Nanobody variants against a Sulfolobaceae histidine kinase

The target is a histidine kinase from Sulfolobaceae, possibly a single domain of it: MSIKELITKEPITVSYSSSIKDAAKLMRKYNVGSLLVIRDGNAVGIVTERDIIQAISDDIELNESVSRIMSTNLITAESTMDEGDAALLMVNKKIRHLVVTENGKIIGVISLRDIAKILGLETTDTSIW

The starting nanobody, numbered sequentially along its chain: EVQLVESGGGLVQPGGSLTLSCAASGSDGAFLTMAWYRQAPGKKRELVAGIDFEDRTSYMDSVKGRFTISRDNAKNSVYLQMNSLRAEDTAVYYCAASNTAGDAPNGIYDYWGQGTLVTVSS

Here is the predicted structure of the unmutated complex.
Amino acid sequence: MSIKELITKEPITVSYSSSIKDAAKLMRKYNVGSLLVIRDGNAVGIVTERDIIQAISDDIELNESVSRIMSTNLITAESTMDEGDAALLMVNKKIRHLVVTENGKIIGVISLRDIAKILGLETTDTSIW
Amino acid sequence: EVQLVESGGGLVQPGGSLTLSCAASGSDGAFLTMAWYRQAPGKKRELVAGIDFEDRTSYMDSVKGRFTISRDNAKNSVYLQMNSLRAEDTAVYYCAASNTAGDAPNGIYDYWGQGTLVTVSS
């Protein structure tokens, strides 16, 4: 099946200058593990729950910009990619979140957990993934 | 399809008040950021007021203390209460919305309404 079928809603995005605290609030409010970071209408990074945990352990102030902690090497895949190929790409790139594009436009972000649900690998212990 | 529809514009005397409303349709939920812009004849469009996903507000200097932005997420609507209106407030007012948090200061909005005319004249 194509990874487009894993995208159930528009991606949640945050401005480049927004605070780490606001990113955490958005993740909780919308129950998402990652946010796309936008600057001048372009996706320039991704920030995840793990990035926020790392920032806290590094004593970075929560009023600092998300740009201080975001990953800038966005790995993308076309919406038509098979879920198995997407999982392999994510494993090979050591990423847990994959940006999905269609006709040059970002349409969503998928996670290894999303793929695991389709493959029937979902468990209560998410540390495996 | 997302649509933003403004209402509440009209003719009002200096010192008067108006409430602008903007109703959104076709979205899967409340927008993260909403704003009001205005454009007077021969002038550039300018940000009047913005409200973010935490209901934090911002205002251009000339309207502070006179205008109040608010939102009602259950109705997917944003409002602009305009008090103590002046002739220089005469403009077409536009509602804008974005699904990116923190965009109000930068002015990058995904969706725009058609505008509602406010005329302040004696």

All structures here are predicted, and every binding outcome is computed from them rather than measured.

1. Problem: With the starting nanobody as the current lead, what does F53H in CDR2 do? Solution: The predicted effect is strongly negative. Binder F53 rests against target D22, K25 and L26, with a backbone hydrogen bond to K29, whereas the histidine variant cannot be placed reliably. A smaller, more polar ring probably suits the leucine and the lysine's carbon chain less well, so F53 stays.

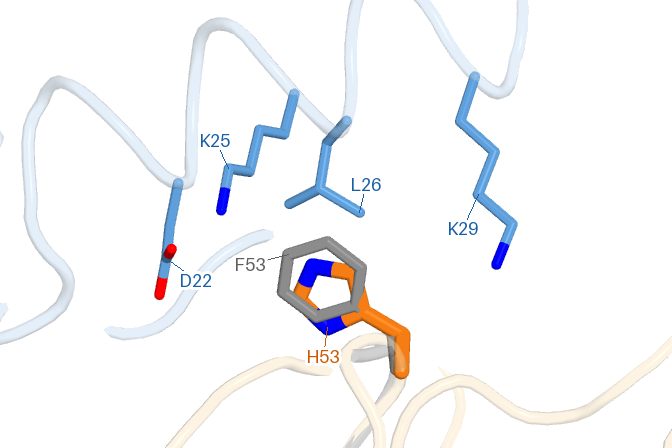
F53H laid onto the current lead's pose, with the old side chain gray, the new one orange, and target D22, K25, L26 and K29 blue. Throughout, dashed lines are the polar contacts of just the one model drawn; the text follows the consensus of the predictions, so the two can differ.

2. Problem: How does A101N in CDR3 fare? Solution: It is expected to hurt badly and is dropped. Binder A101 forms backbone-to-backbone hydrogen bonds with target T13 and S15 while touching V14 and L26. Asparagine yields no dependable pose, perhaps because a larger, polar group fits poorly where the two backbones meet.

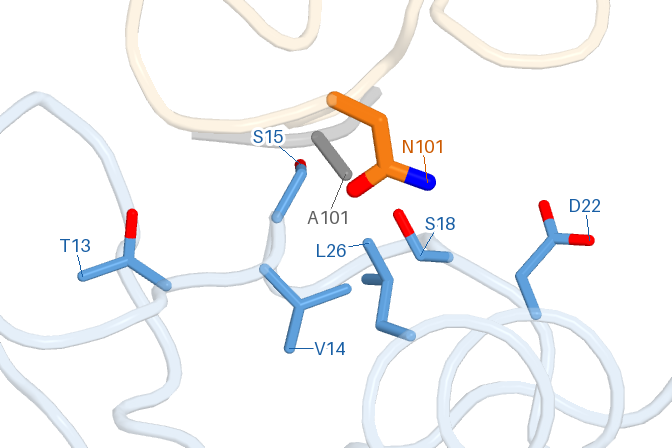
A101N laid onto the current lead's pose, beside target T13, V14, S15 and L26.

3. Problem: What follows from E54D in CDR2? Solution: The edit is computed to be unfavorable, so E54 remains. The binder's glutamate lies along target K25 and forms a salt bridge with it. Aspartate keeps the charge but is one carbon shorter. Reach may therefore matter, although this variant's pose is too uncertain to confirm it.

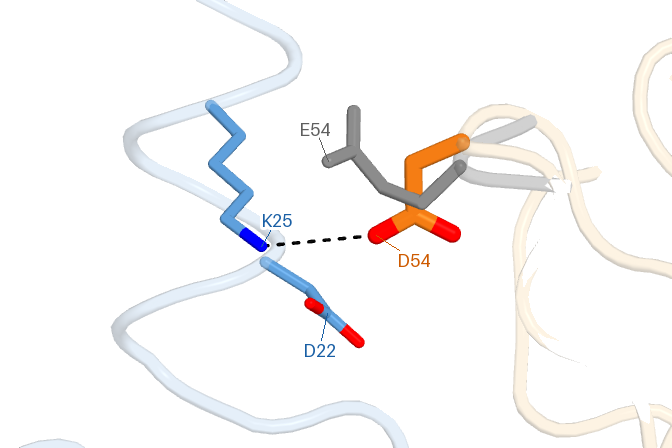
E54D with target D22 and K25.

4. Problem: What happens with A101M in CDR3? Solution: The predicted effect is negative, and alanine stays. The lead's backbone pairing with target T13 and S15 gives way to an uncertain placement. Since nonpolar methionine and polar asparagine both lose ground, size is a plausible shared cause.

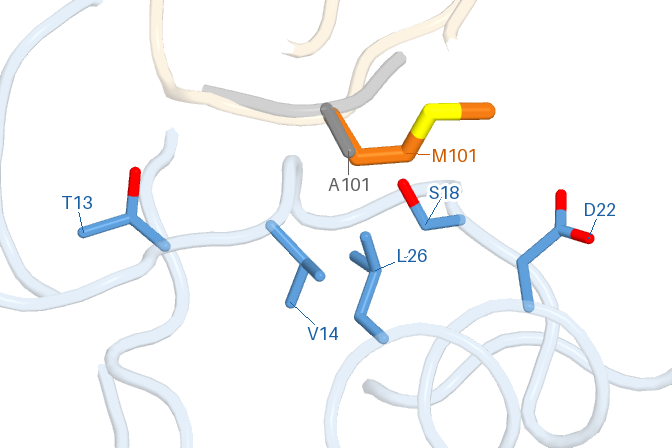
A101M among target T13, V14, S18, D22 and L26.

5. Problem: How does L32V in CDR1 compare? Solution: It is expected to help, and this variant becomes the current lead. Leucine touches target L26 and Y30, while valine keeps both and adds I12. Binder F31 gains a backbone hydrogen bond to target Y30, and binder N99 now meets target I12 and pairs backbones with T13. Binder R56 also no longer sits near the like charge of target K25. The shorter side chain may let the loops settle more snugly around this hydrophobic patch.

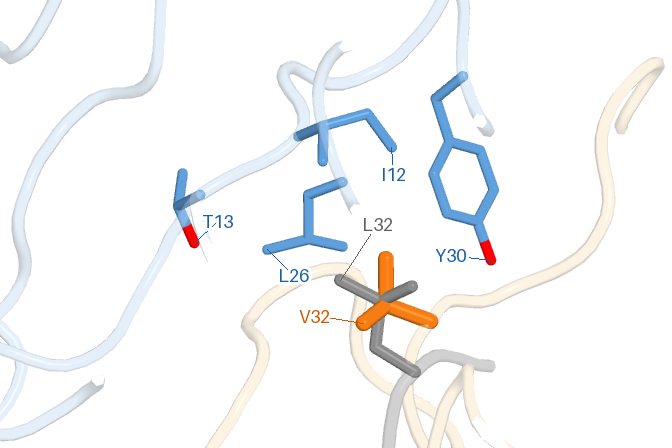
L32V with target I12, T13, L26 and Y30.

6. Problem: What does N99I do in CDR3? Solution: It is computed to be unfavorable and is set aside. Isoleucine retains the backbone pairing with target T13, but loses asparagine's additional hydrogen bond there and leans on E10 instead of I12. A hydrophobic group beside an acidic residue is probably a poor exchange.

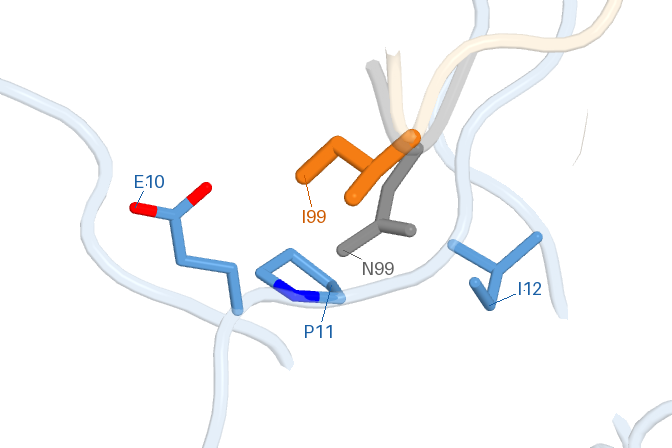
N99I next to target E10, P11 and I12.

7. Problem: What comes of G29Q in CDR1? Solution: The predicted effect is positive, and Q29 joins V32 in the current lead. Glycine has no consistent contact, but glutamine reaches target K9, I12 and Y30 and hydrogen bonds to the backbone of E10. Binder A30 gains a backbone hydrogen bond to target Y30, while binder N99 gives one up at target T13. The long, polar side chain appears to extend the interface.

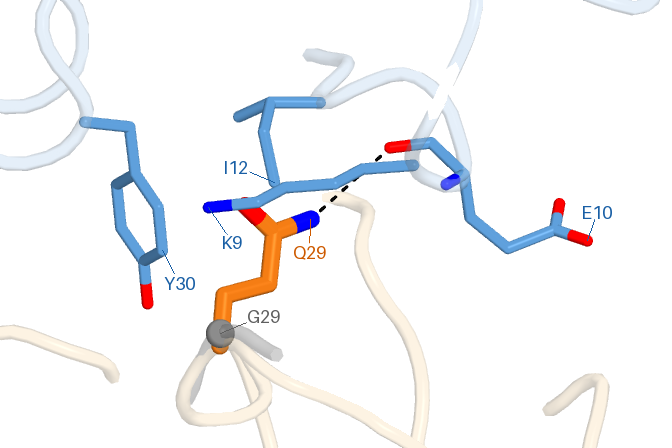
G29Q with target K9, E10, I12 and Y30.

8. Problem: How does the design respond to T100G in CDR3? Solution: This edit is expected to hurt, so threonine stays. Binder T100 hydrogen bonds to target T13 and sits against T13, V14 and I38, whereas glycine only grazes T13. Binder Q29 loses its hold on target K9, E10 and I12, though binder F53 gains a backbone hydrogen bond to target K29. Lost packing and a floppier loop are likely costs.

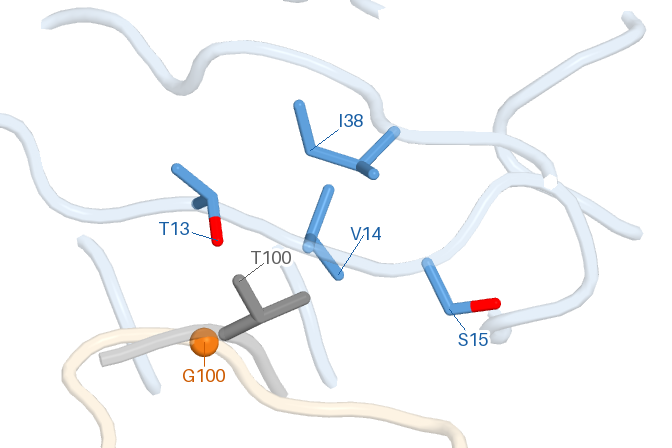
T100G beside target T13, V14, S15 and I38.

9. Problem: What about T100F at the same position? Solution: The predicted effect is roughly neutral, and the lead keeps T100. Phenylalanine gives up the hydrogen bond but covers target T13, V14, S15 and I38. Binder Q29 loses the same contacts as in the glycine variant. Binder Y111 now touches target E10, and binder D110 brings a like charge near it. The contrast with glycine suggests that covering this surface matters more than the hydrogen bond itself.

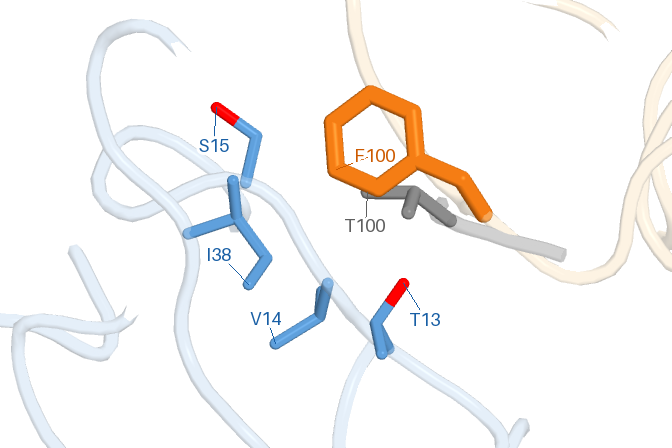
T100F beside target T13, V14, S15 and I38.

10. Problem: Where does F53M in CDR2 leave the design? Solution: It is computed to be highly unfavorable and is not kept. In the current lead, the ring lies against target D22, K25, L26 and K29, but with methionine no trustworthy pose emerges. Hydrophobicity alone seems insufficient on this helix, which may need a broad, rigid face.

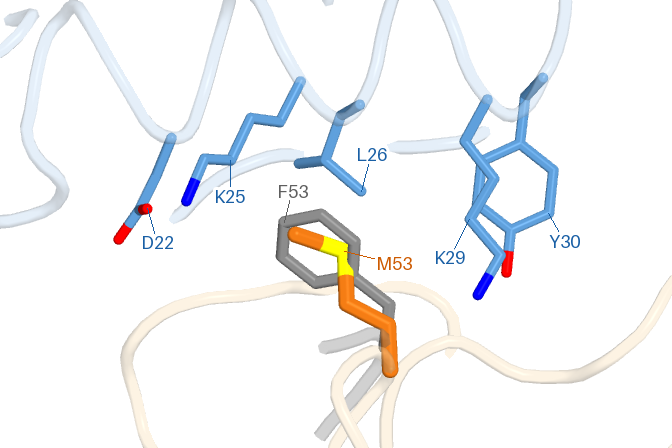
F53M with target D22, K25, L26, K29 and Y30.

11. Problem: How does F53Q fare in that spot? Solution: Glutamine is expected to hurt severely, so F53 again remains. The ring's contacts along the target helix have no clear replacement, as the variant's placement is unreliable. Together with histidine and methionine, this points to a need for a side chain that is both aromatic and nonpolar.

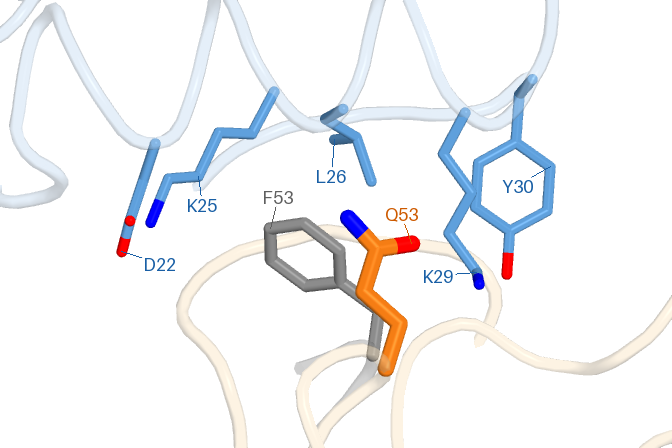
F53Q laid onto the current lead's pose, near target D22, K25, L26, K29 and Y30.

12. Problem: What is the effect of P105A in CDR3? Solution: It is computed to make little difference, and the lead retains proline. Neither residue contacts the target consistently. Binder A101 picks up contact with target V14, without any evident benefit.

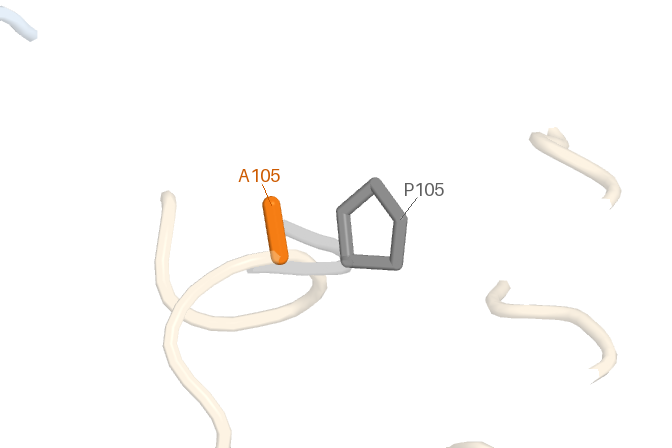
P105A, with no target residue close enough to draw.

13. Problem: What does A101S do in CDR3? Solution: The predicted effect is large and negative, so alanine is retained. Serine preserves the backbone hydrogen bonds to target T13, S15 and S18 and the contact with L26. The only loss is between binder F53 and target D22, which hardly explains so large a drop. One possibility is that a hydroxyl is costly to bury in this close-fitting spot.

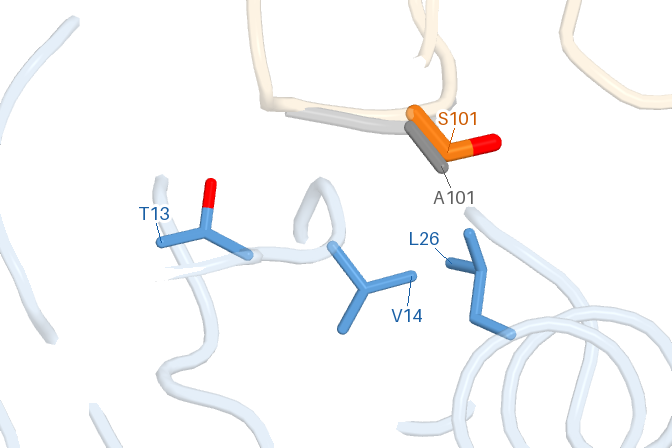
A101S with target T13, V14 and L26.

14. Problem: What happens when V32L restores the starting residue in CDR1? Solution: The edit is computed to be very unfavorable, and valine stays. Leucine touches only target Y30, losing I12 and L26, and binder Q29 lets go of target K9, E10 and I12. Backbone hydrogen bonds from binder F53 and N99 to target K29 and T13, respectively, return but do not compensate. The longer side chain may keep CDR1 from seating closely.

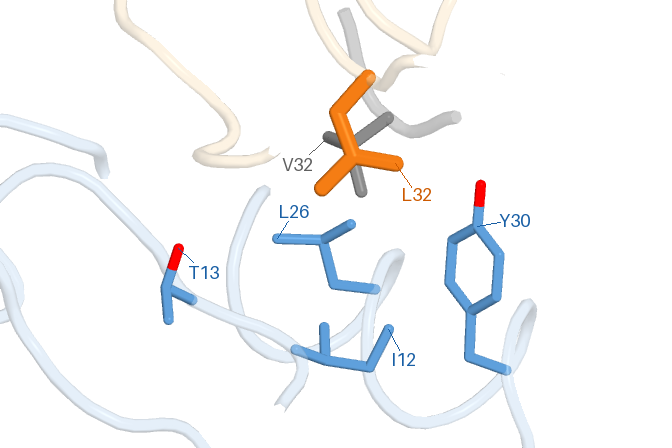
V32L with target I12, T13, L26 and Y30.

15. Problem: How does G107I in CDR3 compare? Solution: It is expected to help, making this variant the current lead. Neither glycine nor isoleucine has a lasting contact with the target. Binder A101 gains contact with target V14, while binder Q29 loses target I12. These shifts do not explain the result, since P105A brings the same gain to no effect. Replacing glycine may stiffen the loop.

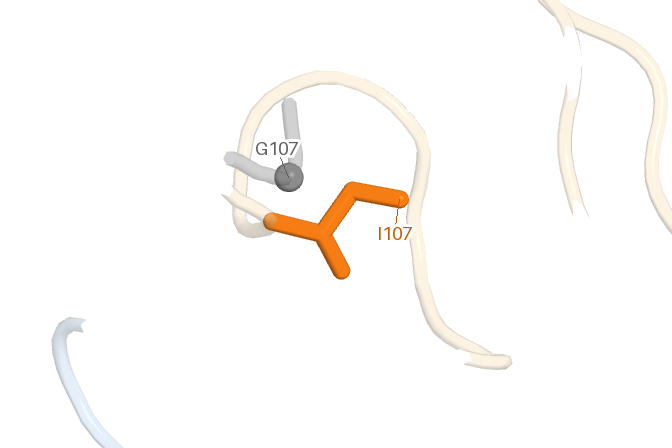
G107I, with no target residue near enough to show.

The best design overall carries G29Q, L32V and G107I, and their combined predicted effect relative to the start is strongly positive: EVQLVESGGGLVQPGGSLTLSCAASGSDQAFVTMAWYRQAPGKKRELVAGIDFEDRTSYMDSVKGRFTISRDNAKNSVYLQMNSLRAEDTAVYYCAASNTAGDAPNIIYDYWGQGTLVTVSS

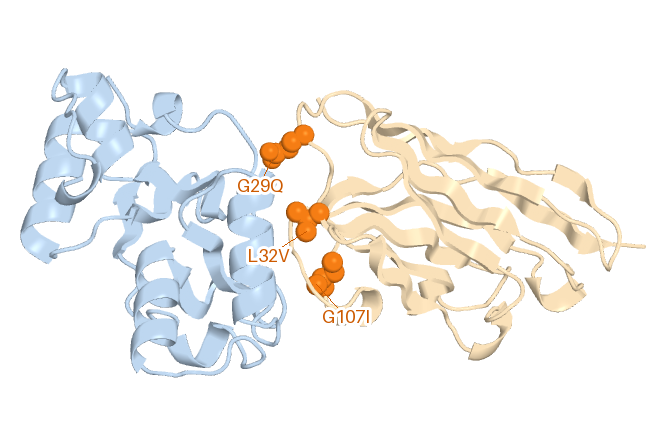
The whole final complex, with the target pale blue, the binder pale orange, and the side chains from G29Q, L32V and G107I as orange spheres.

So what does this target want from a binder? Against its helix from D22 to Y30, the predictions favor phenylalanine at binder position 53, supported by salt bridges from binder E54 to target K25 and from binder R56 to target D22. At binder position 32, they prefer compact valine to leucine for the hydrophobic patch of target I12, L26 and Y30.

Along target I12 to S15, they favor close backbone pairing with CDR3. That means asparagine at binder position 99, a side chain that covers target V14 and I38 at 100 (threonine or phenylalanine), and alanine at 101. Glutamine at binder position 29 and isoleucine at 107 are each preferred to glycine, although neither is among the final design's firm contacts.

The predictions argue against swapping binder F53 for a polar or flexible residue, enlarging A101 even to serine, shortening E54, putting isoleucine at 99, or removing the side chain at 100.